# Mutating a helical minibinder against a NusG-like domain

The binder covered a patch of β-sheet, the loops beside it and one face of a helix on a NusG-like N-terminal domain-containing protein from Planctomycetota. This surface mixed aromatic and aliphatic side chains with polar and charged ones.

Target: MLKLSENPAILTSEVESLAELTGTWWIAHTKARFEKVFAWDMLSRGIGYFLPMWEKVIFSGGRKRRVMMPLFTSYVFFCGTDEDRYRAMATNRLCQTIEVFDQDRLVQELTRIEKALVGKAIIDHYPHLPVGGRCRITSGPMMGTEGVVIERNNTKARMVLEVTILGRGALIEIDADLLEHID

Starting binder, 69 residues: DEAREAFEAILFARLAIFAASARLDRERGELDEEAARDVFEYFKEKARRNGLPEVEETAEELERHLLSQ

Structure prediction before any mutation:
């Protein structure tokens, strides 16, 4: 686990805003848990990147710790030339790089994310999953199951749901990323 | 408000990541078209429930582009 001072900046320090980066945007699909080291590699090579992250609070050994978590697990956005795309692959941090067709739309939406992260006003990663809210499991062996959120833990990204399984009520604990809100 | 705009942007970014990855899978002859349709339907339904017609339209467009050949 990196100390907060050891995490890369969310946006490459060479610019003040995402929109100042020039070139073509690509999506880097990193190997598992390589998002941060890839961002450091981009910075050292002068290649613009955007790694949106949120602050997760965890309790370990009776201590409160703050950890920066990638908003999009296994993905980093980067911007540059075709040569920069090649250099990014040469880091050996990536499974692949992926071309984005609508560059202007991507920049627009990433800028909205950047603005939200600077403001820090909106990173409740599960504002749509309040206690008492109805939700559906979106993947895994229980995909499609509907339930009600009984307990939430934003810092551990876990939810406790009350669901009906084979006509009986049950409580399950599940990764919040596997849930969507329903009316 | 700012929270709603961020939610929309995050959903769009996830859609863009999926669509770009699926396009590469198609180019490699590795795309599971039925699974891709299910994922696009997930994005369309989520956009619809949250009143995000531009994201829903984008998901429909990306699906057509990917699966129309």
């Amino acid at each position: 686990m990196l100390k907060l001072s050891e995490n890369p900046a969310i946006l490459t320090s060479e610019v003040e805003s995402l929109a100042e980066l020039t070139g073509t945007w690509w999506i880097a699909h990193t190997k598992a848990r390589f998002e941060k080291v890839f961002a450091w590699d981009m910075l050292s090579r002068g290649i613009g990147y955007f790694l949106p992250m949120w602050e997760k609070v965890i309790f370990s050994g009776g201590r409160k710790r703050r950890v920066m978590m990638p908003l999009f697990t296994s993905y980093v956005f980067f911007c540059g030339t075709d040569e920069d795309r090649y250099r990014a692959m040469a880091t050996n941090r990536l499974c692949q790089t992926i071309e984005v067709f609508d560059q202007d739309r991507l920049v627009q939406e990433l800028t909205r994310i950047e603005k939200a992260l600077v403001g820090k006003a909106i990173i409740d990663h599960y504002p749509h999953l309040p206690v008492g809210g109805r939700c559906r499991i979106t993947s895994g062996p229980m995909m499609g199951t509907e339930g009600v959120v009984i307990e939430r833990n934003n810092t551990k990204a876990r939810m406790v749901l009350e669901v009906t399984i084979l006509g009986r009520g049950a409580l399950i604990e599940i990764d919040a990323d596997l849930l969507e809100h329903i009316d | 408000d700012e929270a709603r705009e961020a939610f929309e942007a995050i959903l769009f970014a996830r859609l863009a990541i999926f669509a770009a990855s699926a396009r590469l899978d198609r180019e490699r002859g590795e795309l599971d078209e039925e699974a891709a349709r299910d994922v696009f339907e997930y994005f369309k339904e989520k956009a619809r429930r949250n009143g995000l017609p531009e994201v829903e339209e984008t998901a429909e467009e990306l699906e057509r582009h990917l699966l129309s050949q």

All structures and outcomes here were computed, so they are predictions of binding and not measurements. Each design was made from the incumbent, the best design up to that point, and compared with it.

## 1. I17A

Predicted affinity fell steeply with I17A. In the binder's first helix, Ile17 had rested against target Ile27, Phe72, Tyr75 and Phe77. The variant could not be placed reliably, plausibly because a methyl group left this hydrophobic patch unfilled.

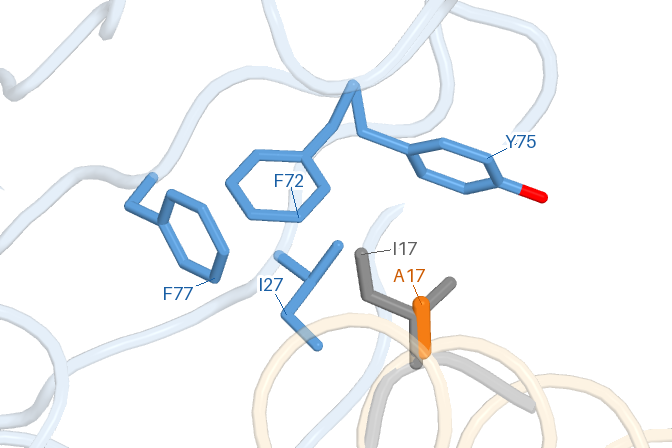
I17A overlaid on the earlier pose, with the old side chain gray, the new one orange and target Ile27, Phe72, Tyr75 and Phe77 blue. Only one of the repeated predictions is pictured each time, with dashes for its possible hydrogen bonds; a bond that most other predictions lack is treated as absent in the text.

## 2. I17S

I17S came out far behind in the prediction, again without a dependable pose. Serine is small and polar, and its shared outcome with alanine suggested that the target's aromatic cluster needed isoleucine's nonpolar bulk.

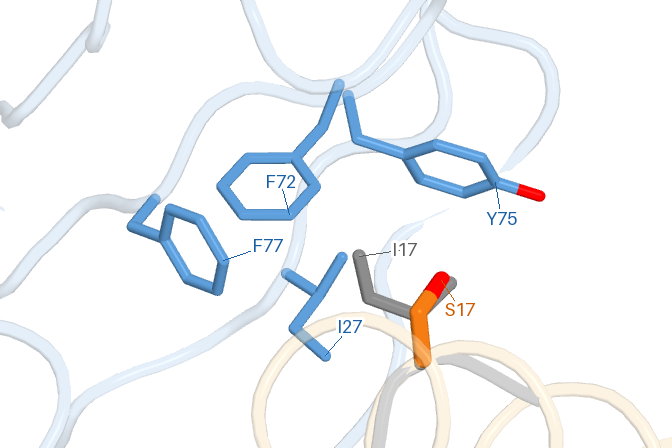
I17S overlaid on the earlier pose, with target Ile27, Phe72, Tyr75 and Phe77.

## 3. E8P

E8P was predicted to be deleterious. Binder Glu8 had only grazed target Arg112, and the variant's placement was uncertain. Proline lacks a backbone NH and may have distorted the first helix, besides removing a complementary charge.

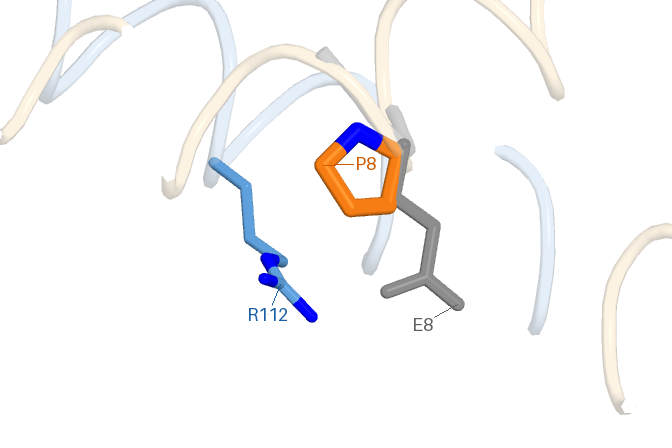
E8P with target Arg112.

## 4. A9R

A9R was predicted to be severely damaging. Binder Ala9 had nestled against Glu109, Arg112 and Ile113 on the target helix. No trustworthy pose emerged, probably because arginine was too large for such a close approach.

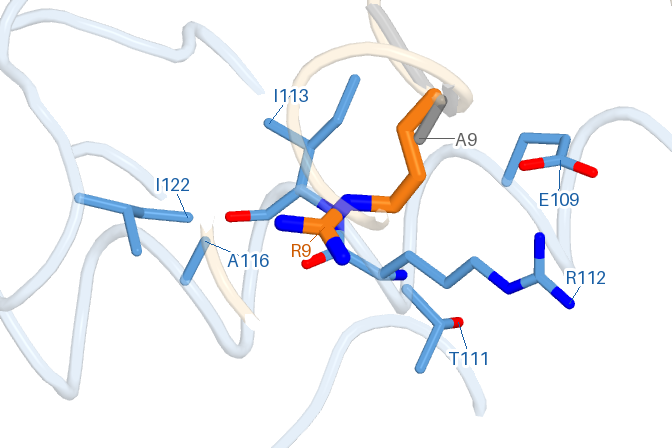
A9R overlaid on the earlier pose, with target residues including Glu109, Arg112 and Ile113.

## 5. R28Q

With R28Q, predicted affinity dropped sharply. Binder Arg28 had hydrogen-bonded to target Gln96, and the variant had no well-defined pose. Glutamine can also donate hydrogen bonds, so arginine's reach or charge may have mattered.

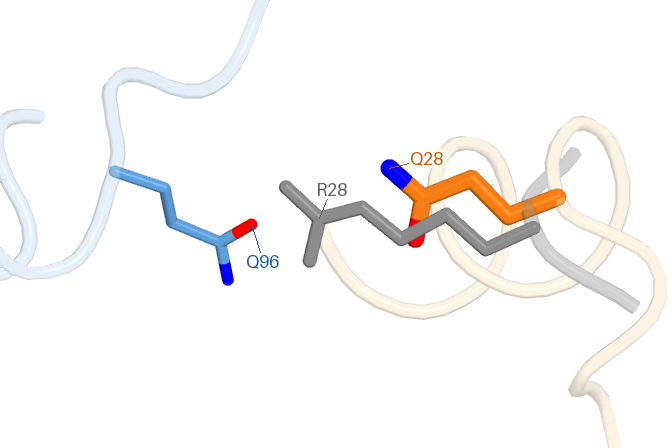
R28Q with target Gln96.

## 6. S21E

S21E came out ahead in the prediction and became the incumbent. Binder Ser21, in the first helix, had just brushed target Gln96 and Ile98. Glutamate hydrogen-bonded to target His29, Tyr75 and Gln96 and lay against Tyr75 and Ile98. Its longer side chain apparently delivered an acceptor to polar groups on the sheet that serine could not engage.

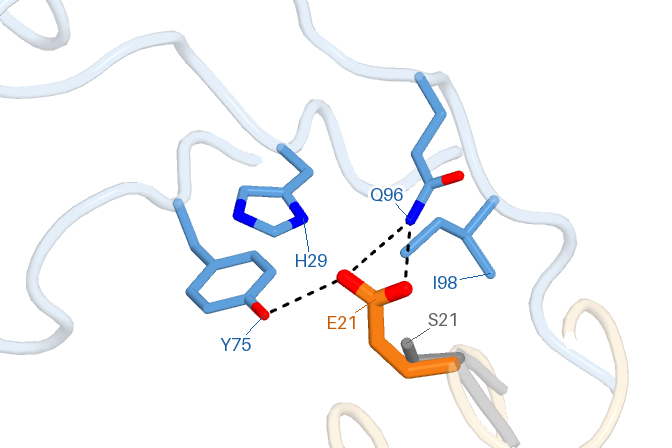
S21E with target His29, Tyr75, Gln96 and Ile98.

## 7. L24I

L24I, added to the S21E incumbent, was predicted to be deleterious. Binder Leu24 had leaned on target Gln96, while isoleucine touched both Gln96 and Ile98. The contacts did not explain the loss, though β-branched isoleucine is generally less suited to a helix.

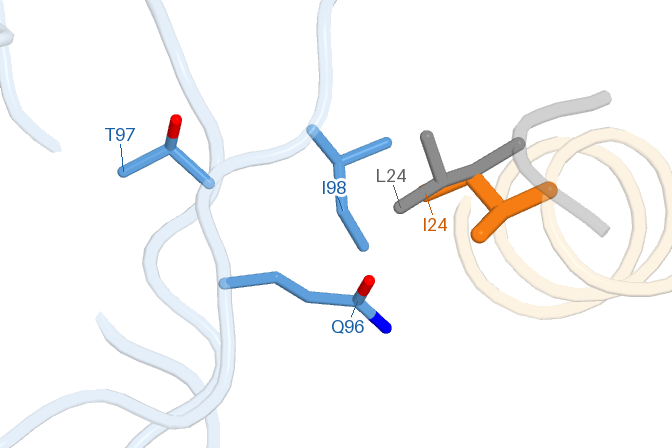
L24I with target Gln96, Thr97 and Ile98.

## 8. R64S

R64S was predicted to be neutral and was not kept. Neither side chain, in the binder's third helix, made lasting contact with the target. The pose moved and binder His65 lost touch with target Phe101, at no evident net cost.

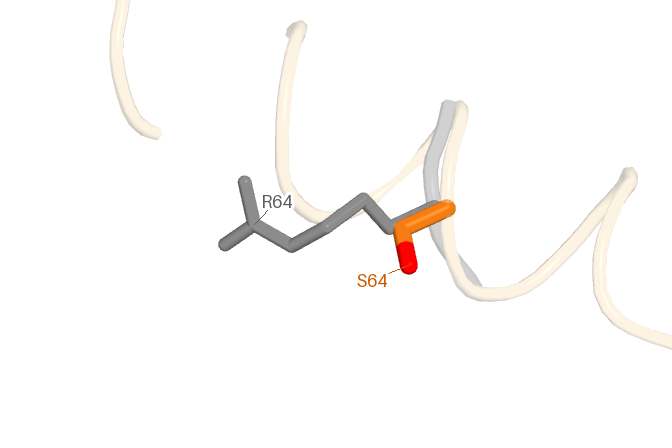
R64S, with no target residue near enough to be drawn.

## 9. I10L

Predicted affinity fell a long way with I10L. Binder Ile10 had fitted against target Leu71, Phe72 and Ile113, whereas the leucine variant could not be positioned with confidence. As the two residues are isomers, the site seemed sensitive to shape as well as hydrophobicity.

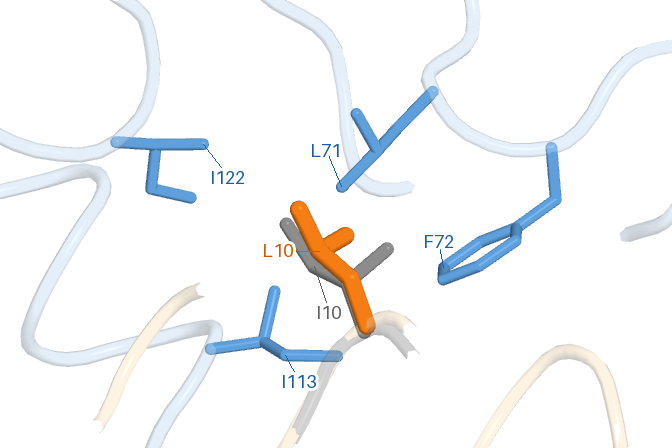
I10L overlaid on the earlier pose, with target Leu71, Phe72, Ile113 and Ile122.

## 10. L62Y

L62Y was predicted to be beneficial and joined S21E in the incumbent. Leu62, in the binder's third helix, had made no persistent target contact. Tyrosine lay against target Phe101 and hydrogen-bonded to Asp102. A ring tipped with a hydroxyl likely suited this loop, where an aromatic and an acidic residue were neighbours.

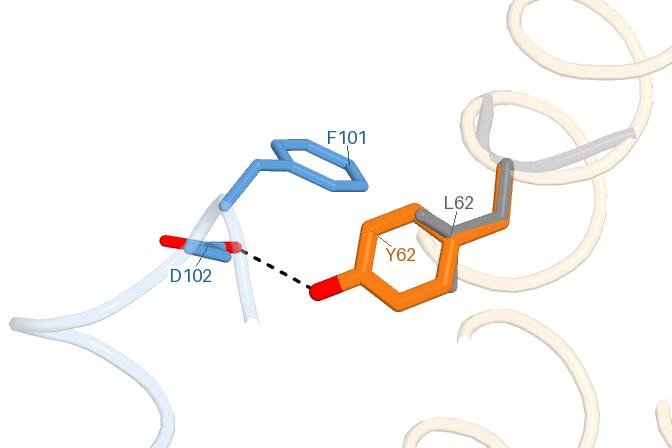
L62Y with target Phe101 and Asp102, the old binder overlaid on the new pose.

## 11. R23W

R23W came out behind in the prediction. In the incumbent, Arg23 of the first helix only skimmed target Glu99. Tryptophan found no stable partner, and the binder shifted. Losing a positive charge near the glutamate, or adding rigid bulk, could have been responsible.

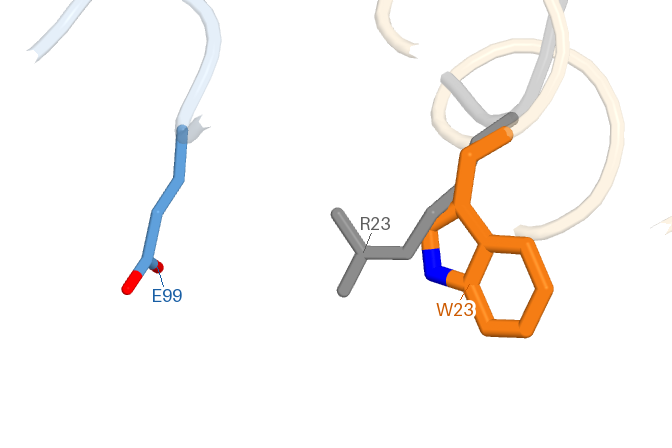
R23W with target Glu99.

## 12. T58Y

T58Y lowered predicted affinity. Thr58, in the binder's third helix, had hydrogen-bonded to target Arg105, whereas tyrosine simply rested against it. The large ring may have been a poor fit there.

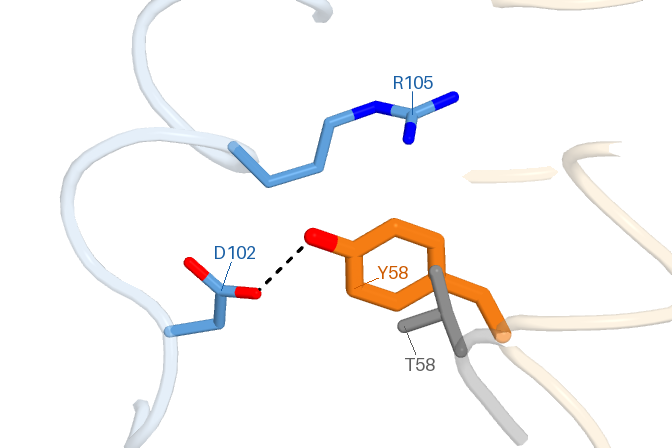
T58Y with target Asp102 and Arg105.

## 13. I10R

I10R was predicted to be highly deleterious. Arginine kept contact with target Ile113 and reached Ile122, but gave up Leu71 and Phe72. Binder Arg14 also lost its hydrogen bond to the backbone of target Leu71. Together with I10L, this suggested that isoleucine's particular fit helped seat the binder against that loop.

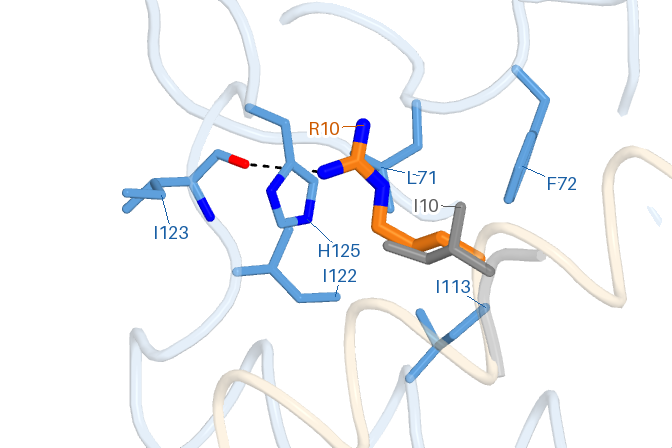
I10R with target residues including Leu71, Phe72, Ile113 and Ile122.

## 14. E54Q

E54Q was predicted to be tolerated, without displacing the incumbent. At this third-helix position, glutamate and glutamine both made only marginal contact with target Arg105, so the negative charge seemed to contribute little.

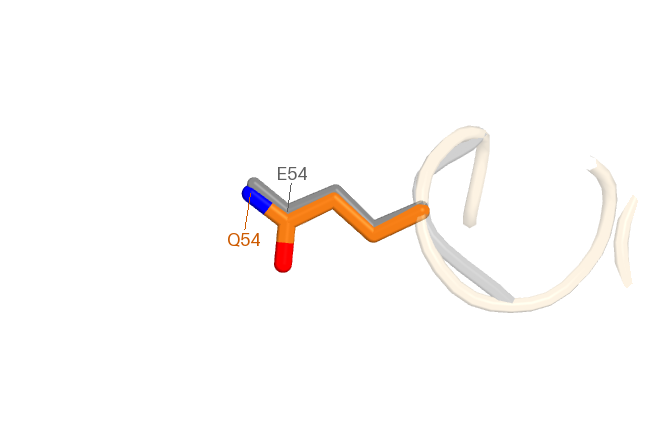
E54Q, the old binder overlaid on the new pose, with no target residue near enough to be drawn.

## 15. A6W

A6W finished far behind in the prediction. Ala6, early in the first helix, had lightly touched target Ala116. Tryptophan pressed against target Leu71 and Ala116, but the pose changed: binder Ala9 lost target Glu109, and binder Glu21 no longer lay against target Tyr75. The indole probably levered the helix out of position.

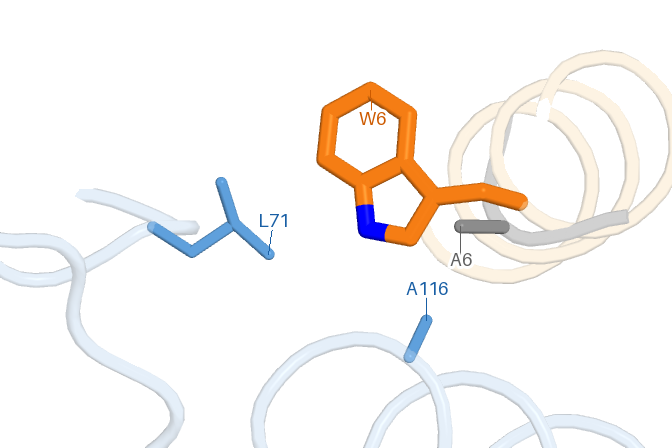
A6W with target Leu71 and Ala116.

## 16. T58I

Predicted affinity was essentially unchanged by T58I, and threonine stayed. Isoleucine replaced the hydrogen bond to target Arg105 with nonpolar contact, while binder Ala9 lost touch with target Arg112. Since tyrosine had also given up that bond, its poorer result was more plausibly due to size or shape.

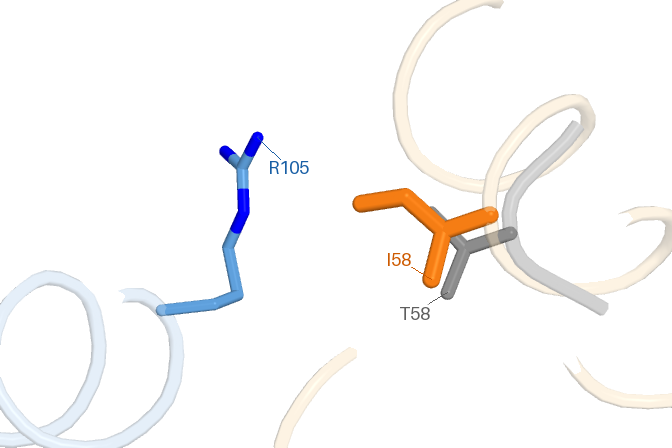
T58I with target Arg105.

## 17. F7A/F12Y/E54S

F7A/F12Y/E54S was predicted to be advantageous and became the incumbent. In the first helix, alanine gave up the contact of binder Phe7 with target Pro127, while Tyr12 retained the contacts of Phe12 with target Arg105, Leu106 and Glu109. In the third helix, Ser54 hydrogen-bonded to target Arg105, which Glu54 had scarcely reached. That bond may have helped, but the mutations came together and none could be credited alone.

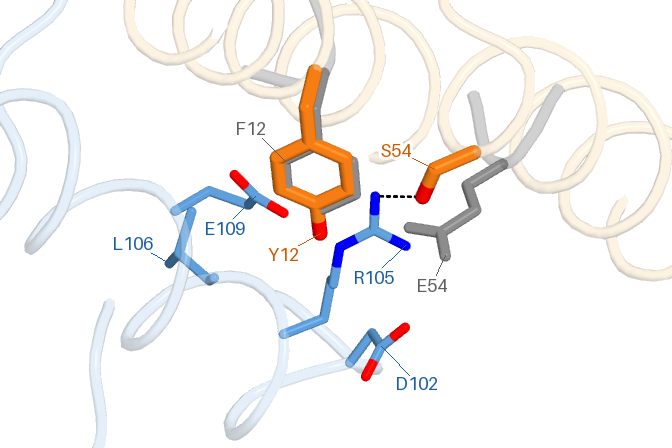
F12Y and E54S with target Asp102, Arg105, Leu106 and Glu109.

## The final design

The best design overall was F7A/F12Y/S21E/E54S/L62Y. It came out far ahead of the start in the prediction, with a confidently modelled interface.

Final binder: DEAREAAEAILYARLAIFAAEARLDRERGELDEEAARDVFEYFKEKARRNGLPSVEETAEEYERHLLSQ

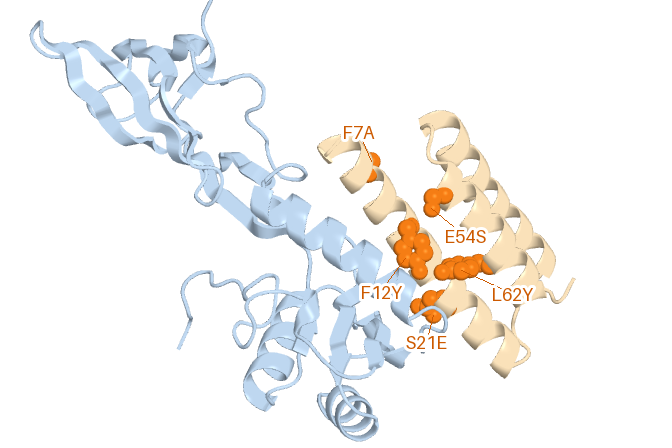
The final complex, target pale blue and binder pale orange, with side chains that differ from the start as orange spheres.

## What the target wants from a binder

The predictions favored a closely fitted hydrophobic core on the binder's first helix: Ile10 against target Leu71, Phe72 and Ile113, and Ile17 against target Phe72, Tyr75 and Phe77. Alanine was preferred to the bulky replacements tried at binder positions 6 and 9, facing the target helix.

Around that core, they favored polar side chains long enough to reach their partners: binder Glu21 for target His29, Tyr75 and Gln96, and binder Arg28 for target Gln96. Binder Glu8 and Arg23, which formed salt bridges with target Arg112 and Glu99 in the final model, were better left in place, as was Leu24.

On the third helix, they favored Tyr62 against target Phe101 and Asp102, and a compact residue such as threonine or isoleucine at position 58, beside target Arg105. Binder Ala7, Tyr12 and Ser54 were supported only as a set.

The predictions argued against shrinking binder Ile17, reshaping Ile10, shortening Arg28, placing proline at position 8, or adding bulk at positions 6, 9, 23 and 58, even where a larger side chain offered new contacts.